Scientist: The target is a LURP-one-related family protein from Paenibacillus.

Target sequence: MESTTLYFKDNFFSAGETPITDENGRTLGFLNLHGMFDSGITVTDASGTPAAGGKFRFFSNAWIVSDRYGNEIGVLKPKFAFFKQRFVYESSRHRELSIESPAFSREYVVRDYRDETVAHFRRINGMFASGAYELNNRSELSAEELITVVMGVHGIMKRQQAAAAT

Starting minibinder sequence: GAEETERLAAEARELLLELARRYAAEKGYRNPPSVKVTVFYDEDGNPTRVVFVVEFPDSDDGPIFLIAESYEELERFYEELKRRR

Folding the sequences together gives this model.
Amino acid sequence: MESTTLYFKDNFFSAGETPITDENGRTLGFLNLHGMFDSGITVTDASGTPAAGGKFRFFSNAWIVSDRYGNEIGVLKPKFAFFKQRFVYESSRHRELSIESPAFSREYVVRDYRDETVAHFRRINGMFASGAYELNNRSELSAEELITVVMGVHGIMKRQQAAAAT
Amino acid sequence: GAEETERLAAEARELLLELARRYAAEKGYRNPPSVKVTVFYDEDGNPTRVVFVVEFPDSDDGPIFLIAESYEELERFYEELKRRR
Repeated sequence: MESTTLYFKDNFFSAGETPITDENGRTLGFLNLHGMFDSGITVTDASGTPAAGGKFRFFSNAWIVSDRYGNEIGVLKPKFAFFKQRFVYESSRHRELSIESPAFSREYVVRDYRDETVAHFRRINGMFASGAYELNNRSELSAEELITVVMGVHGIMKRQQAAAAT
Repeated sequence: GAEETERLAAEARELLLELARRYAAEKGYRNPPSVKVTVFYDEDGNPTRVVFVVEFPDSDDGPIFLIAESYEELERFYEELKRRR
């Protein structure tokens, strides 16, 4: 995907395919939601060719990111933090990234190992109703890998929300 | 409906517990795991969510929450559990 700013929906309530678009609504690829309950997601290019995938490791809160062949290339984990949400993405291909949502906001900042901001994303339409993400990617990660990481953050947050309600 | 959802949730819980016990044995955990299930309903009495809570007392990772938000998702989870037996 060649755009710096990307839009995609988070429709975890129904399995299906949803477009990944630029700011003009042009389809750059697809997000295939297989349900967060062990089936995960697949990110494809505009031709429908798989490019990345994500799912929870069984009996774990760790989100596994895979390449187009299904090989694990990274792991996203929640990290304890006071008064913010924090995640770490460890990759075999890149230095680790930290993801934080300060001040109970709907905005997330992605920083590299030098503490420099390399991406950010935010929830556009509300916290856990049907909604969308806006992602700005200036990192070395491909758009497809980073979208998969964003969906992992969403999935972990959804688990944490369910824990609070239980 | 609600009766089918509760029945499938109970069956899934039993399989999930069986798998959790096998996992605990493979990890060398000494204390048995637990699995709880809760079915949530809307105001009309329709199931909206099924939440499984898996705990391994010997693990530092805390409880694991597994969520189905439709009967279809619960069925897919149940079939996956059967496949993993």

Colleague: All structures and outcomes here are computed predictions rather than measurements, so real binding may differ.

Scientist: The first step is Leu19Tyr, in the binder's first helix, where the leucine rests against target Phe58 and Phe59. What happens?

Colleague: Computed binding goes down sharply against the starting design, which remains the reference, our best design so far. The model cannot place the variant reliably, so its contacts are unknown. A rigid ring with a hydroxyl may fit poorly where leucine meets the two phenylalanines.

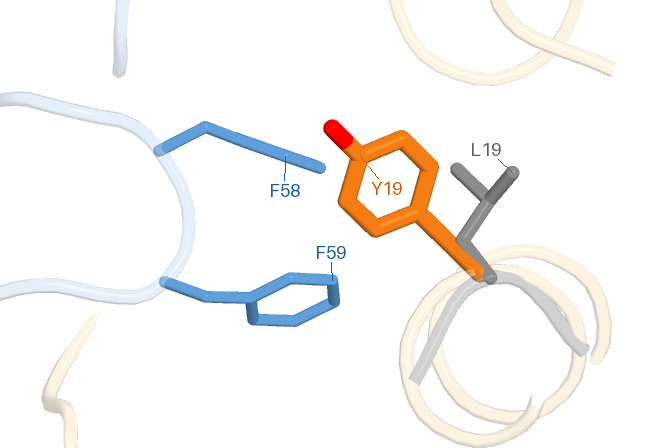
Leu19Tyr laid onto the earlier design's pose near target Phe58 and Phe59, with the old side chain gray, the new one orange and target residues blue. Throughout, dashed lines are the polar contacts of just the one model drawn; the text follows the consensus of the predictions, so the two can differ.

Scientist: Binder Ile64, on the third strand, touches target Phe59 and Ser60. How does Ile64Gln fare?

Colleague: It is predicted to bind far worse, and we keep isoleucine. No dependable arrangement of the complex emerges. A flexible chain ending in an amide probably offers the target's ring a poorer surface to lie against.

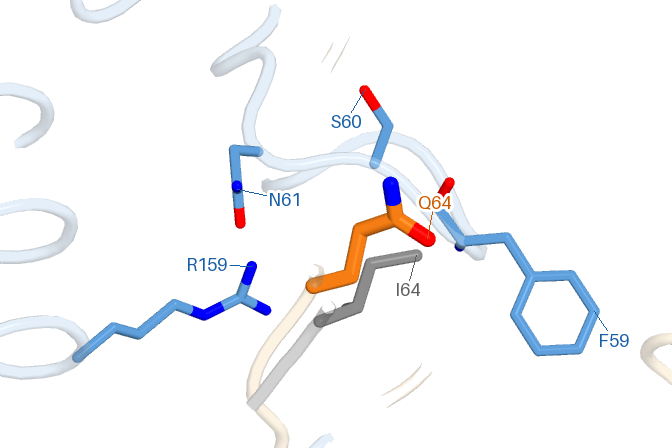
Ile64Gln beside target Phe59, Ser60, Asn61 and Arg159.

Scientist: Back at the leucine beside target Phe58 and Phe59, what does Leu19Arg do?

Colleague: Predicted binding is reduced, so the reference stands. The binder's placement is uncertain, but arginine would bring a charge up against two oily rings, which plausibly suits them less than leucine does.

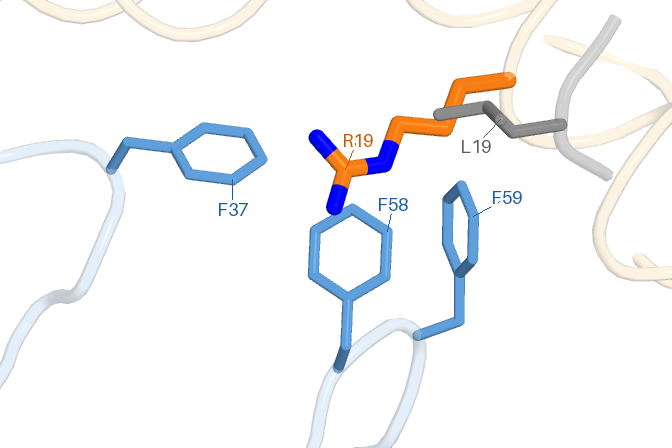
Leu19Arg with target Phe37, Phe58 and Phe59.

Scientist: What about Phe52Met? That phenylalanine is on the binder's second strand and has no consistent contact with the target.

Colleague: Predicted binding is essentially unchanged, and the change is not carried forward. Methionine doesn't engage the target either. Exchanging one hydrophobic side chain for another seems tolerable outside the contact surface.

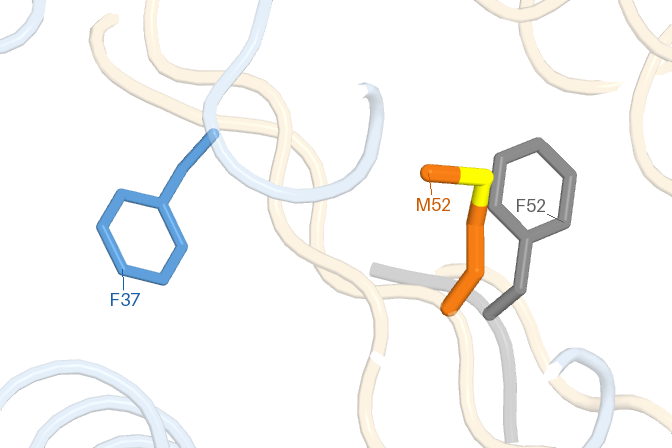
Phe52Met shown with target Phe37.

Scientist: Now Leu19Lys comes with Ile64Val. The leucine meets target Phe58 and Phe59, and the isoleucine meets target Phe59 and Ser60.

Colleague: The pair underperforms in silico and is dropped. The model settles on no trustworthy complex. Lysine adds a charge and valine removes a carbon, both near the same target ring, so either could be responsible.

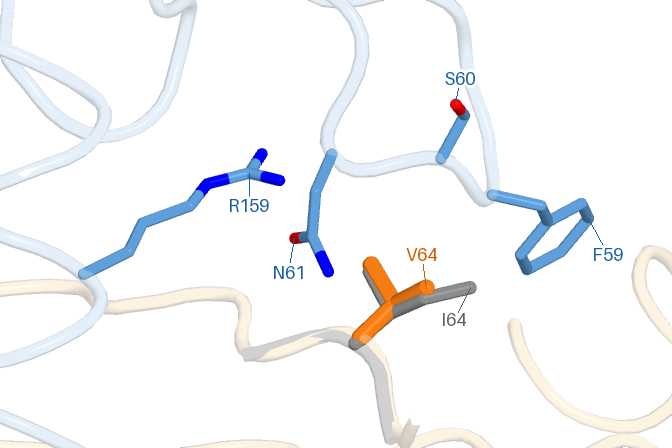
Ile64Val near target Phe59, Ser60, Asn61 and Arg159.

Scientist: And Phe56Trp with Leu66Met? In the binder, Phe56 sits in a loop against target Phe59, while Leu66 reaches from the third strand to target Phe37.

Colleague: Computed binding stays about level, so neither is kept. The tryptophan still touches target Phe59, the methionine spans target Phe37, Phe58 and Phe59, and binder Ala68 picks up target Phe37. The hydrophobic surface appears preserved, though the extra contacts bring no evident benefit.

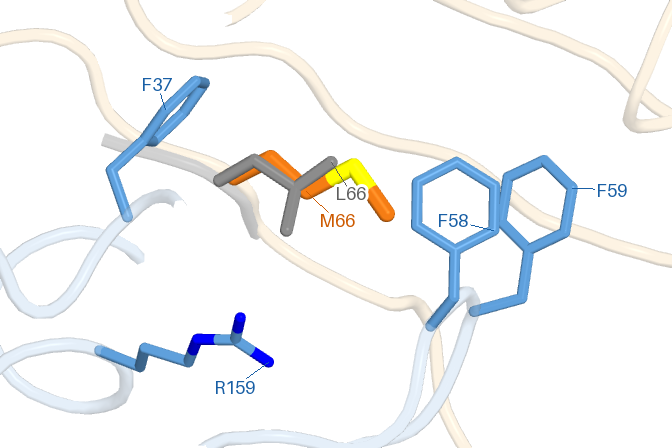
Leu66Met among target Phe37, Phe58, Phe59 and Arg159.

Scientist: Take that same loop residue next to target Phe59 and make Phe56Tyr alone.

Colleague: By the model, that variant is much less likely to bind, and phenylalanine stays. There is no reliable pose to inspect. Since the larger tryptophan is tolerated alongside Leu66Met, size alone is an unlikely cause. The hydroxyl may land where it has no hydrogen-bond partner.

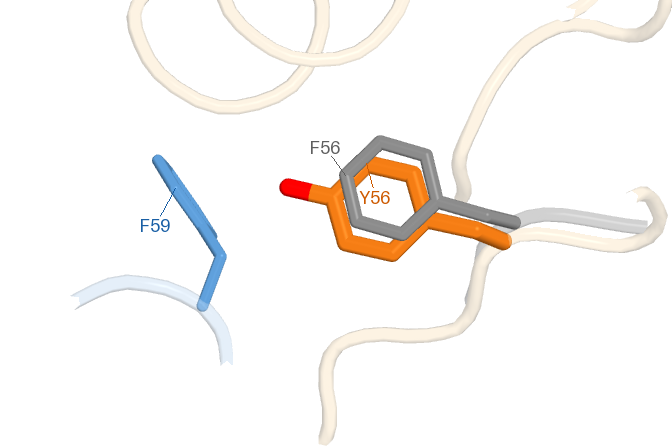
Phe56Tyr next to target Phe59.

Scientist: On the binder's third strand, Phe65 makes a backbone hydrogen bond to target Arg159 and touches target Ala163. What comes of Phe65Ala?

Colleague: Computed binding goes up greatly, and this becomes the reference. Alanine keeps the hydrogen bond and lies against both target residues. Elsewhere, binder Phe40 reaches target Ala165 and Thr166, and binder Val51 reaches target Ala162. I infer that the bulky ring holds the target's helix away, whereas a methyl group lets it settle onto the binder's sheet.

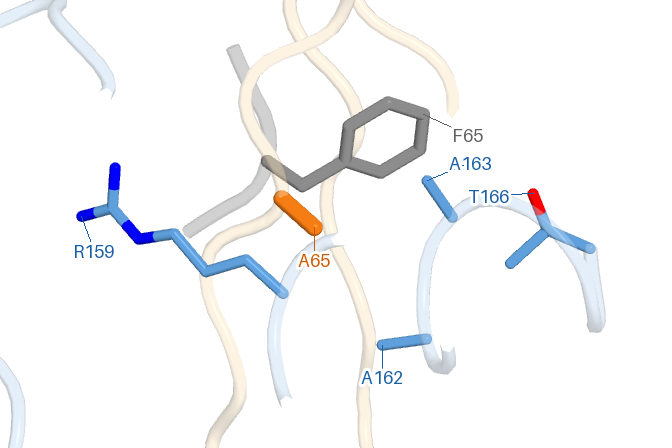
Phe65Ala facing target Arg159, Ala162, Ala163 and Thr166.

Scientist: Next is Glu73Gln, in the binder's second helix, where the glutamate touches target Met36.

Colleague: This one is predicted to bind better and takes over as the reference. Glutamine retains the contact with target Met36, touches target Phe13 and hydrogen-bonds to its backbone. Binder Ile67 now meets that phenylalanine too. Removing a negative charge beside nonpolar residues may be what helps, and the amide can also donate a hydrogen bond, which a carboxylate cannot.

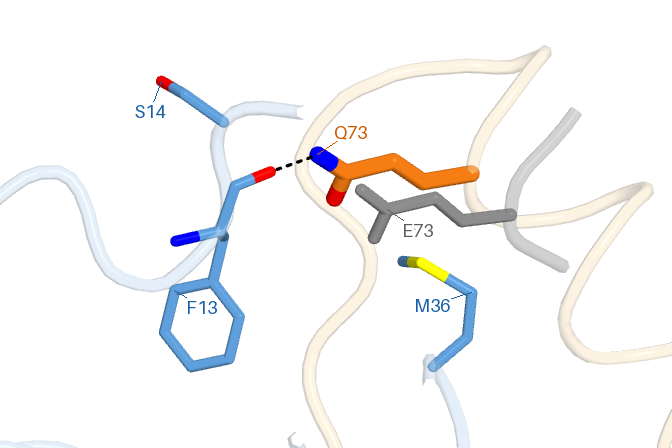
Glu73Gln with target Phe13, Ser14 and Met36.

Scientist: What if Gln73Val is combined with Glu80Val? The glutamine has those contacts with target Phe13 and Met36, and binder Glu80, farther along the helix, touches target Phe37.

Colleague: The pair performs about as well as the reference in silico and is not adopted. Binder Val73 only grazes target Phe37, and binder Val80 has no lasting contact. Perhaps being uncharged at position 73 matters more than the hydrogen bond, or perhaps the two changes offset each other.

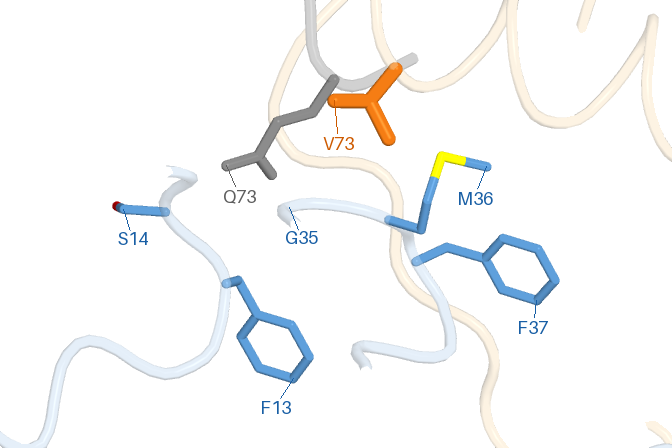
Gln73Val near target Phe13, Ser14, Gly35, Met36 and Phe37.

Scientist: In the binder's first helix, Tyr23 leans on target Phe58 and Phe59. How does Tyr23Phe compare?

Colleague: Predicted binding hardly moves, so tyrosine remains. The new ring touches the same two residues, which suggests the hydroxyl is dispensable. Around it, binder Leu19 gains target Phe58 as binder Arg84 loses it, and binder Ala68 and Phe77 pick up target Met36.

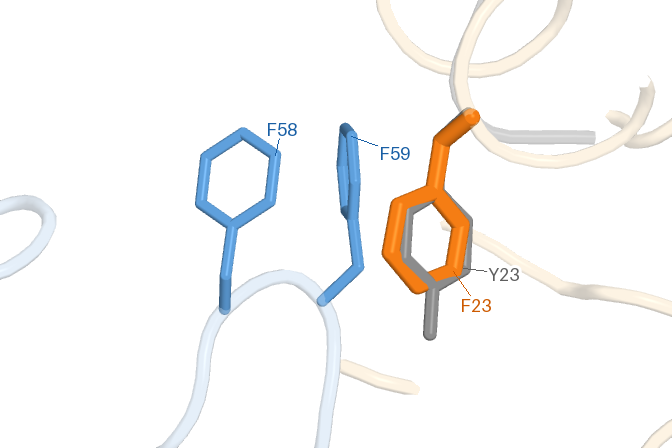
Tyr23Phe beside target Phe58 and Phe59.

Scientist: Then Val51Ile, on the binder's second strand, where valine contacts target Ala162 and Thr166?

Colleague: It is about as likely to bind as the reference, by the model, and we stay with valine. Isoleucine has the same partners, while target Phe37 gains a contact with binder Ala68 and loses one with binder Glu80. There seems to be room for an extra carbon, but no reward for it.

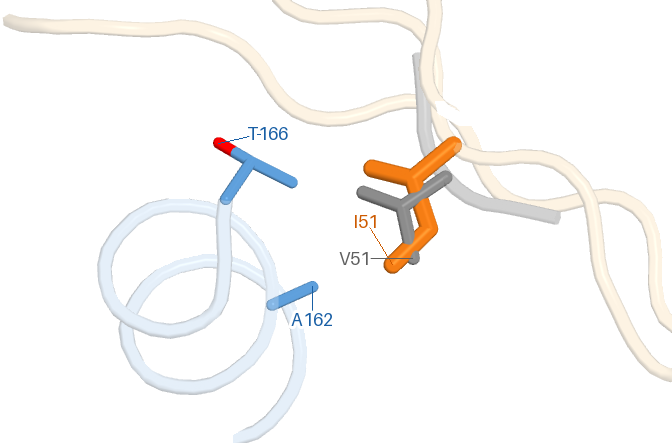
Val51Ile facing target Ala162 and Thr166.

Scientist: This step pairs Leu66Tyr on the third strand with Phe77Tyr in the second helix. Both old residues touch target Phe37.

Colleague: Together they outperform the reference in silico, and both are carried forward. Binder Tyr66 touches target Phe37 and Phe59 and hydrogen-bonds to the latter's backbone, while binder Tyr77 covers target Met36 and Phe37. New hydrogen bonds also join binder Glu69 to target Ser14 and binder Gln73 to the backbone of target Gly35, although binder Phe40 and Ala65 lose target Ala165 and Ala163, respectively. Tyrosine may suit a place where oily side chains adjoin exposed backbone, but neither change can be credited alone.

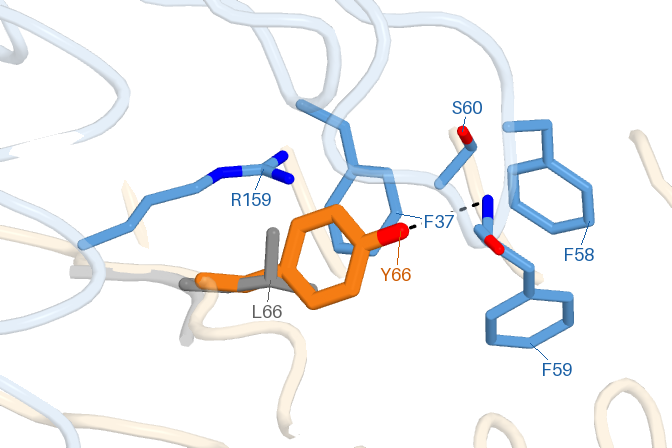
Leu66Tyr among target Phe37, Phe58, Phe59, Ser60 and Arg159.

Scientist: How about Val51Ala with Arg84Leu? The valine touches target Ala162 and Thr166, and the arginine, late in the second helix, lies against target Phe58.

Colleague: Predicted binding is greatly reduced, and both are discarded. The alanine just brushes target Thr166, and the leucine makes no regular contact. Binder Phe40 loses target Thr166, and the hydrogen bonds to target Ser14 and Gly35 disappear. Shorter side chains probably loosen the fit, though their separate effects are unknown.

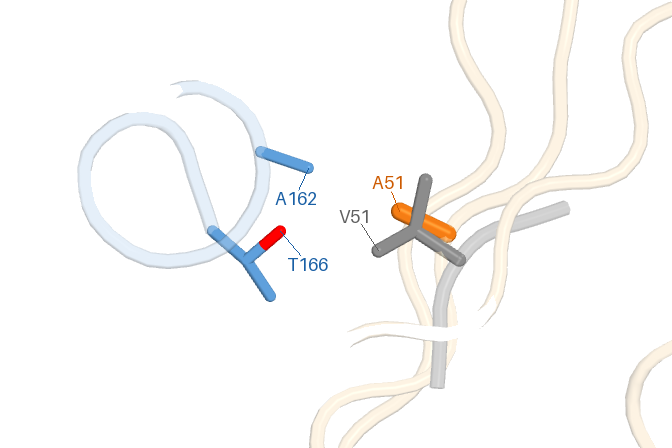
Val51Ala with target Ala162 and Thr166.

Scientist: In the binder's sheet, Val53 touches target Ala163, and Ile67 touches target Phe13 and Ala162. What do Val53Ala and Ile67Arg do?

Colleague: Computed binding goes down steeply, leaving the reference as it is. The alanine makes only faint contact with target Thr166. The arginine keeps target Ala162 but trades target Phe13 for Lys158, putting two positive charges close together. Among other shifts, binder Glu69 loses target Phe13 and Ser14. Repulsion and lost hydrophobic contact are both plausible causes.

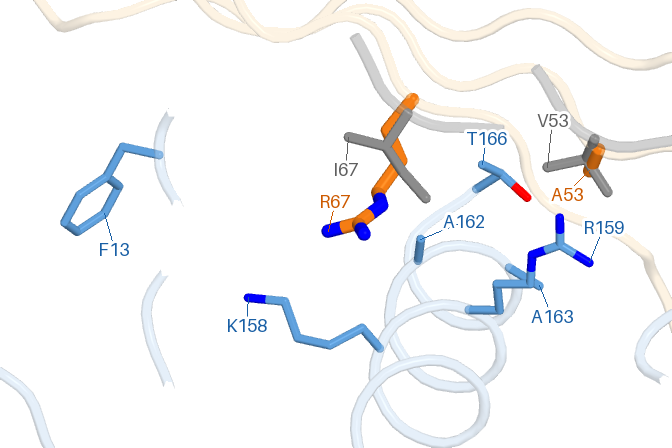
Ile67Arg and Val53Ala near target Phe13, Lys158, Ala162, Ala163 and Thr166.

Scientist: Consider Ala65Trp with Ile67Tyr. The alanine touches target Arg159 and bonds to it through the backbone, and the isoleucine again meets target Phe13 and Ala162.

Colleague: That design is predicted to bind much worse and is set aside. Tryptophan keeps the hydrogen bond and touches target Ala163, while tyrosine contacts target Phe13, Lys158, Arg159 and Ala162. However, binder Lys36 and Thr38 both lose target Thr166. The large rings may lift the target's helix off the sheet, which agrees with Phe65Ala, although this step doesn't isolate either change.

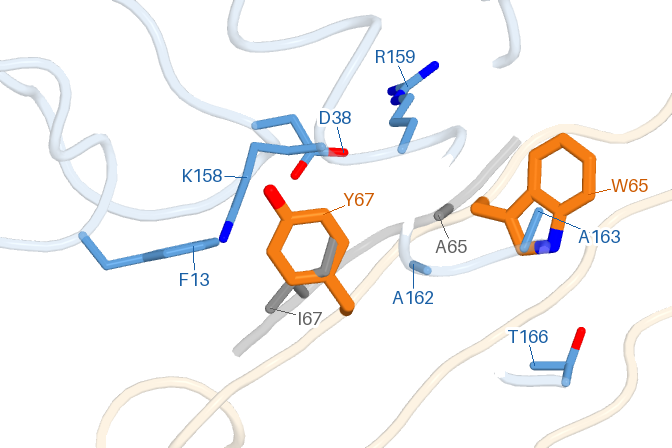
Ile67Tyr and Ala65Trp with target Phe13, Lys158, Arg159, Ala162, Ala163 and Thr166.

Scientist: Now Tyr23Phe is joined by Phe56Gly. In the current reference, both old rings touch target Phe59.

Colleague: By the model, the variant is less likely to bind, so neither change stays. Binder Phe23 touches target Phe58 and Phe59, but the glycine is out of contact, and binder Tyr66 loses its hydrogen bond to the target's backbone. Because Tyr23Phe alone is neutral in an earlier reference, glycine is the likelier cause, as it removes a ring and may slacken the loop.

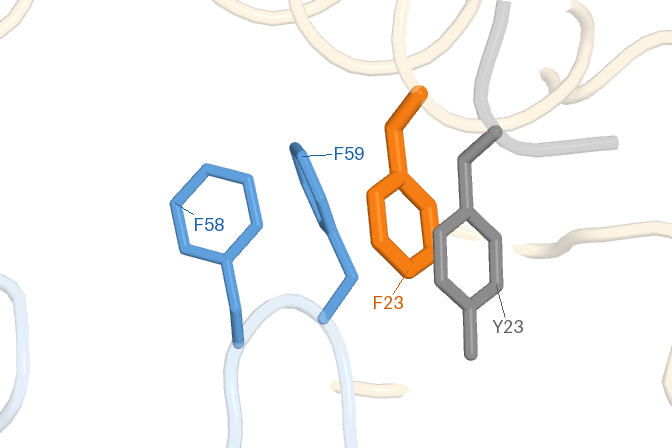
Tyr23Phe shown with target Phe58 and Phe59.

Scientist: What does Ile64His do, at the strand position touching target Phe59 and Ser60?

Colleague: Predicted binding is roughly unchanged, and isoleucine is retained. Histidine keeps both contacts, while binder Phe40 gains target Ala165 and binder Pro63 loses target Ala163. Its flat ring may supply a surface that glutamine lacks, though the two are compared with different references, and this one could be more forgiving.

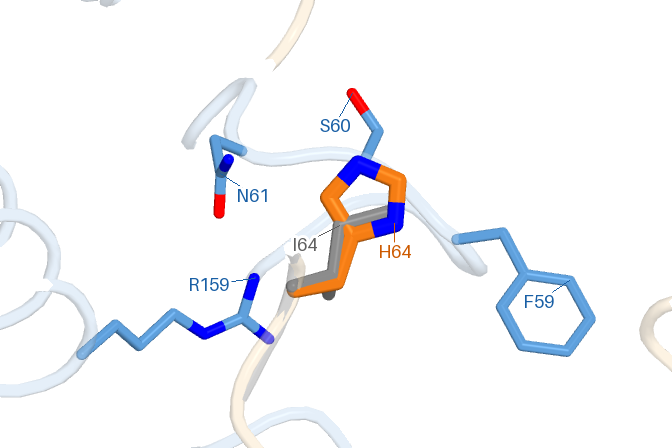
Ile64His beside target Phe59, Ser60, Asn61 and Arg159.

Scientist: Which design comes out best overall?

Colleague: The one carrying Phe65Ala, Leu66Tyr, Glu73Gln and Phe77Tyr. It is predicted to bind far better than the start, and the model is confident in its interface.

Its sequence is: GAEETERLAAEARELLLELARRYAAEKGYRNPPSVKVTVFYDEDGNPTRVVFVVEFPDSDDGPIAYIAESYEQLERYYEELKRRR

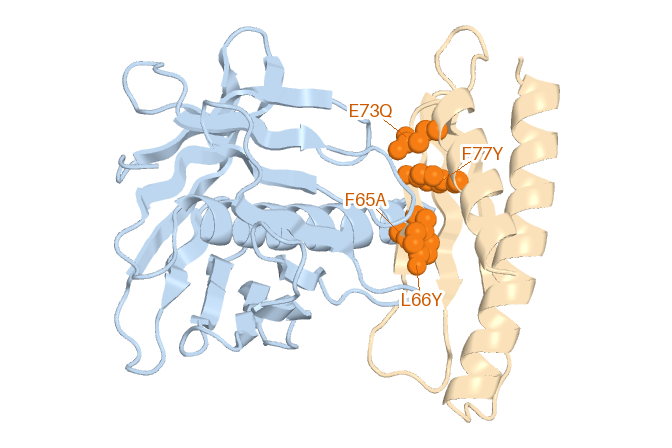
The whole final complex, with the target pale blue, the binder pale orange and the side chains that differ from the start as orange spheres.

Scientist: So what does this target want from a binder?

Colleague: The predictions favor a hydrophobic pocket around target Phe59, lined by binder Leu16, Leu19, Ala20, Tyr23, Val54, Phe56 and Ile64. Leucine suits position 19, a ring without a hydroxyl suits 56, tyrosine or phenylalanine serves at 23, and isoleucine or histidine at 64.

Against the target's helix, they favor a low, nonpolar surface on the binder's sheet: alanine at 65 with its backbone hydrogen bond, valine or isoleucine at 51, valine at 53 and isoleucine at 67. Toward the target loops bearing Phe13, Met36 and Phe37, they favor an uncharged residue such as glutamine at binder position 73, and the pair of tyrosines at 66 and 77.

In the binder, they disfavor tyrosine or a positive charge at 19, tyrosine at 56, glutamine at 64 and bulk at 65. With less certainty, since the changes come in pairs, they also argue against trimming 51, 53, 56 or 84, and against tyrosine or arginine at 67, beside target Lys158.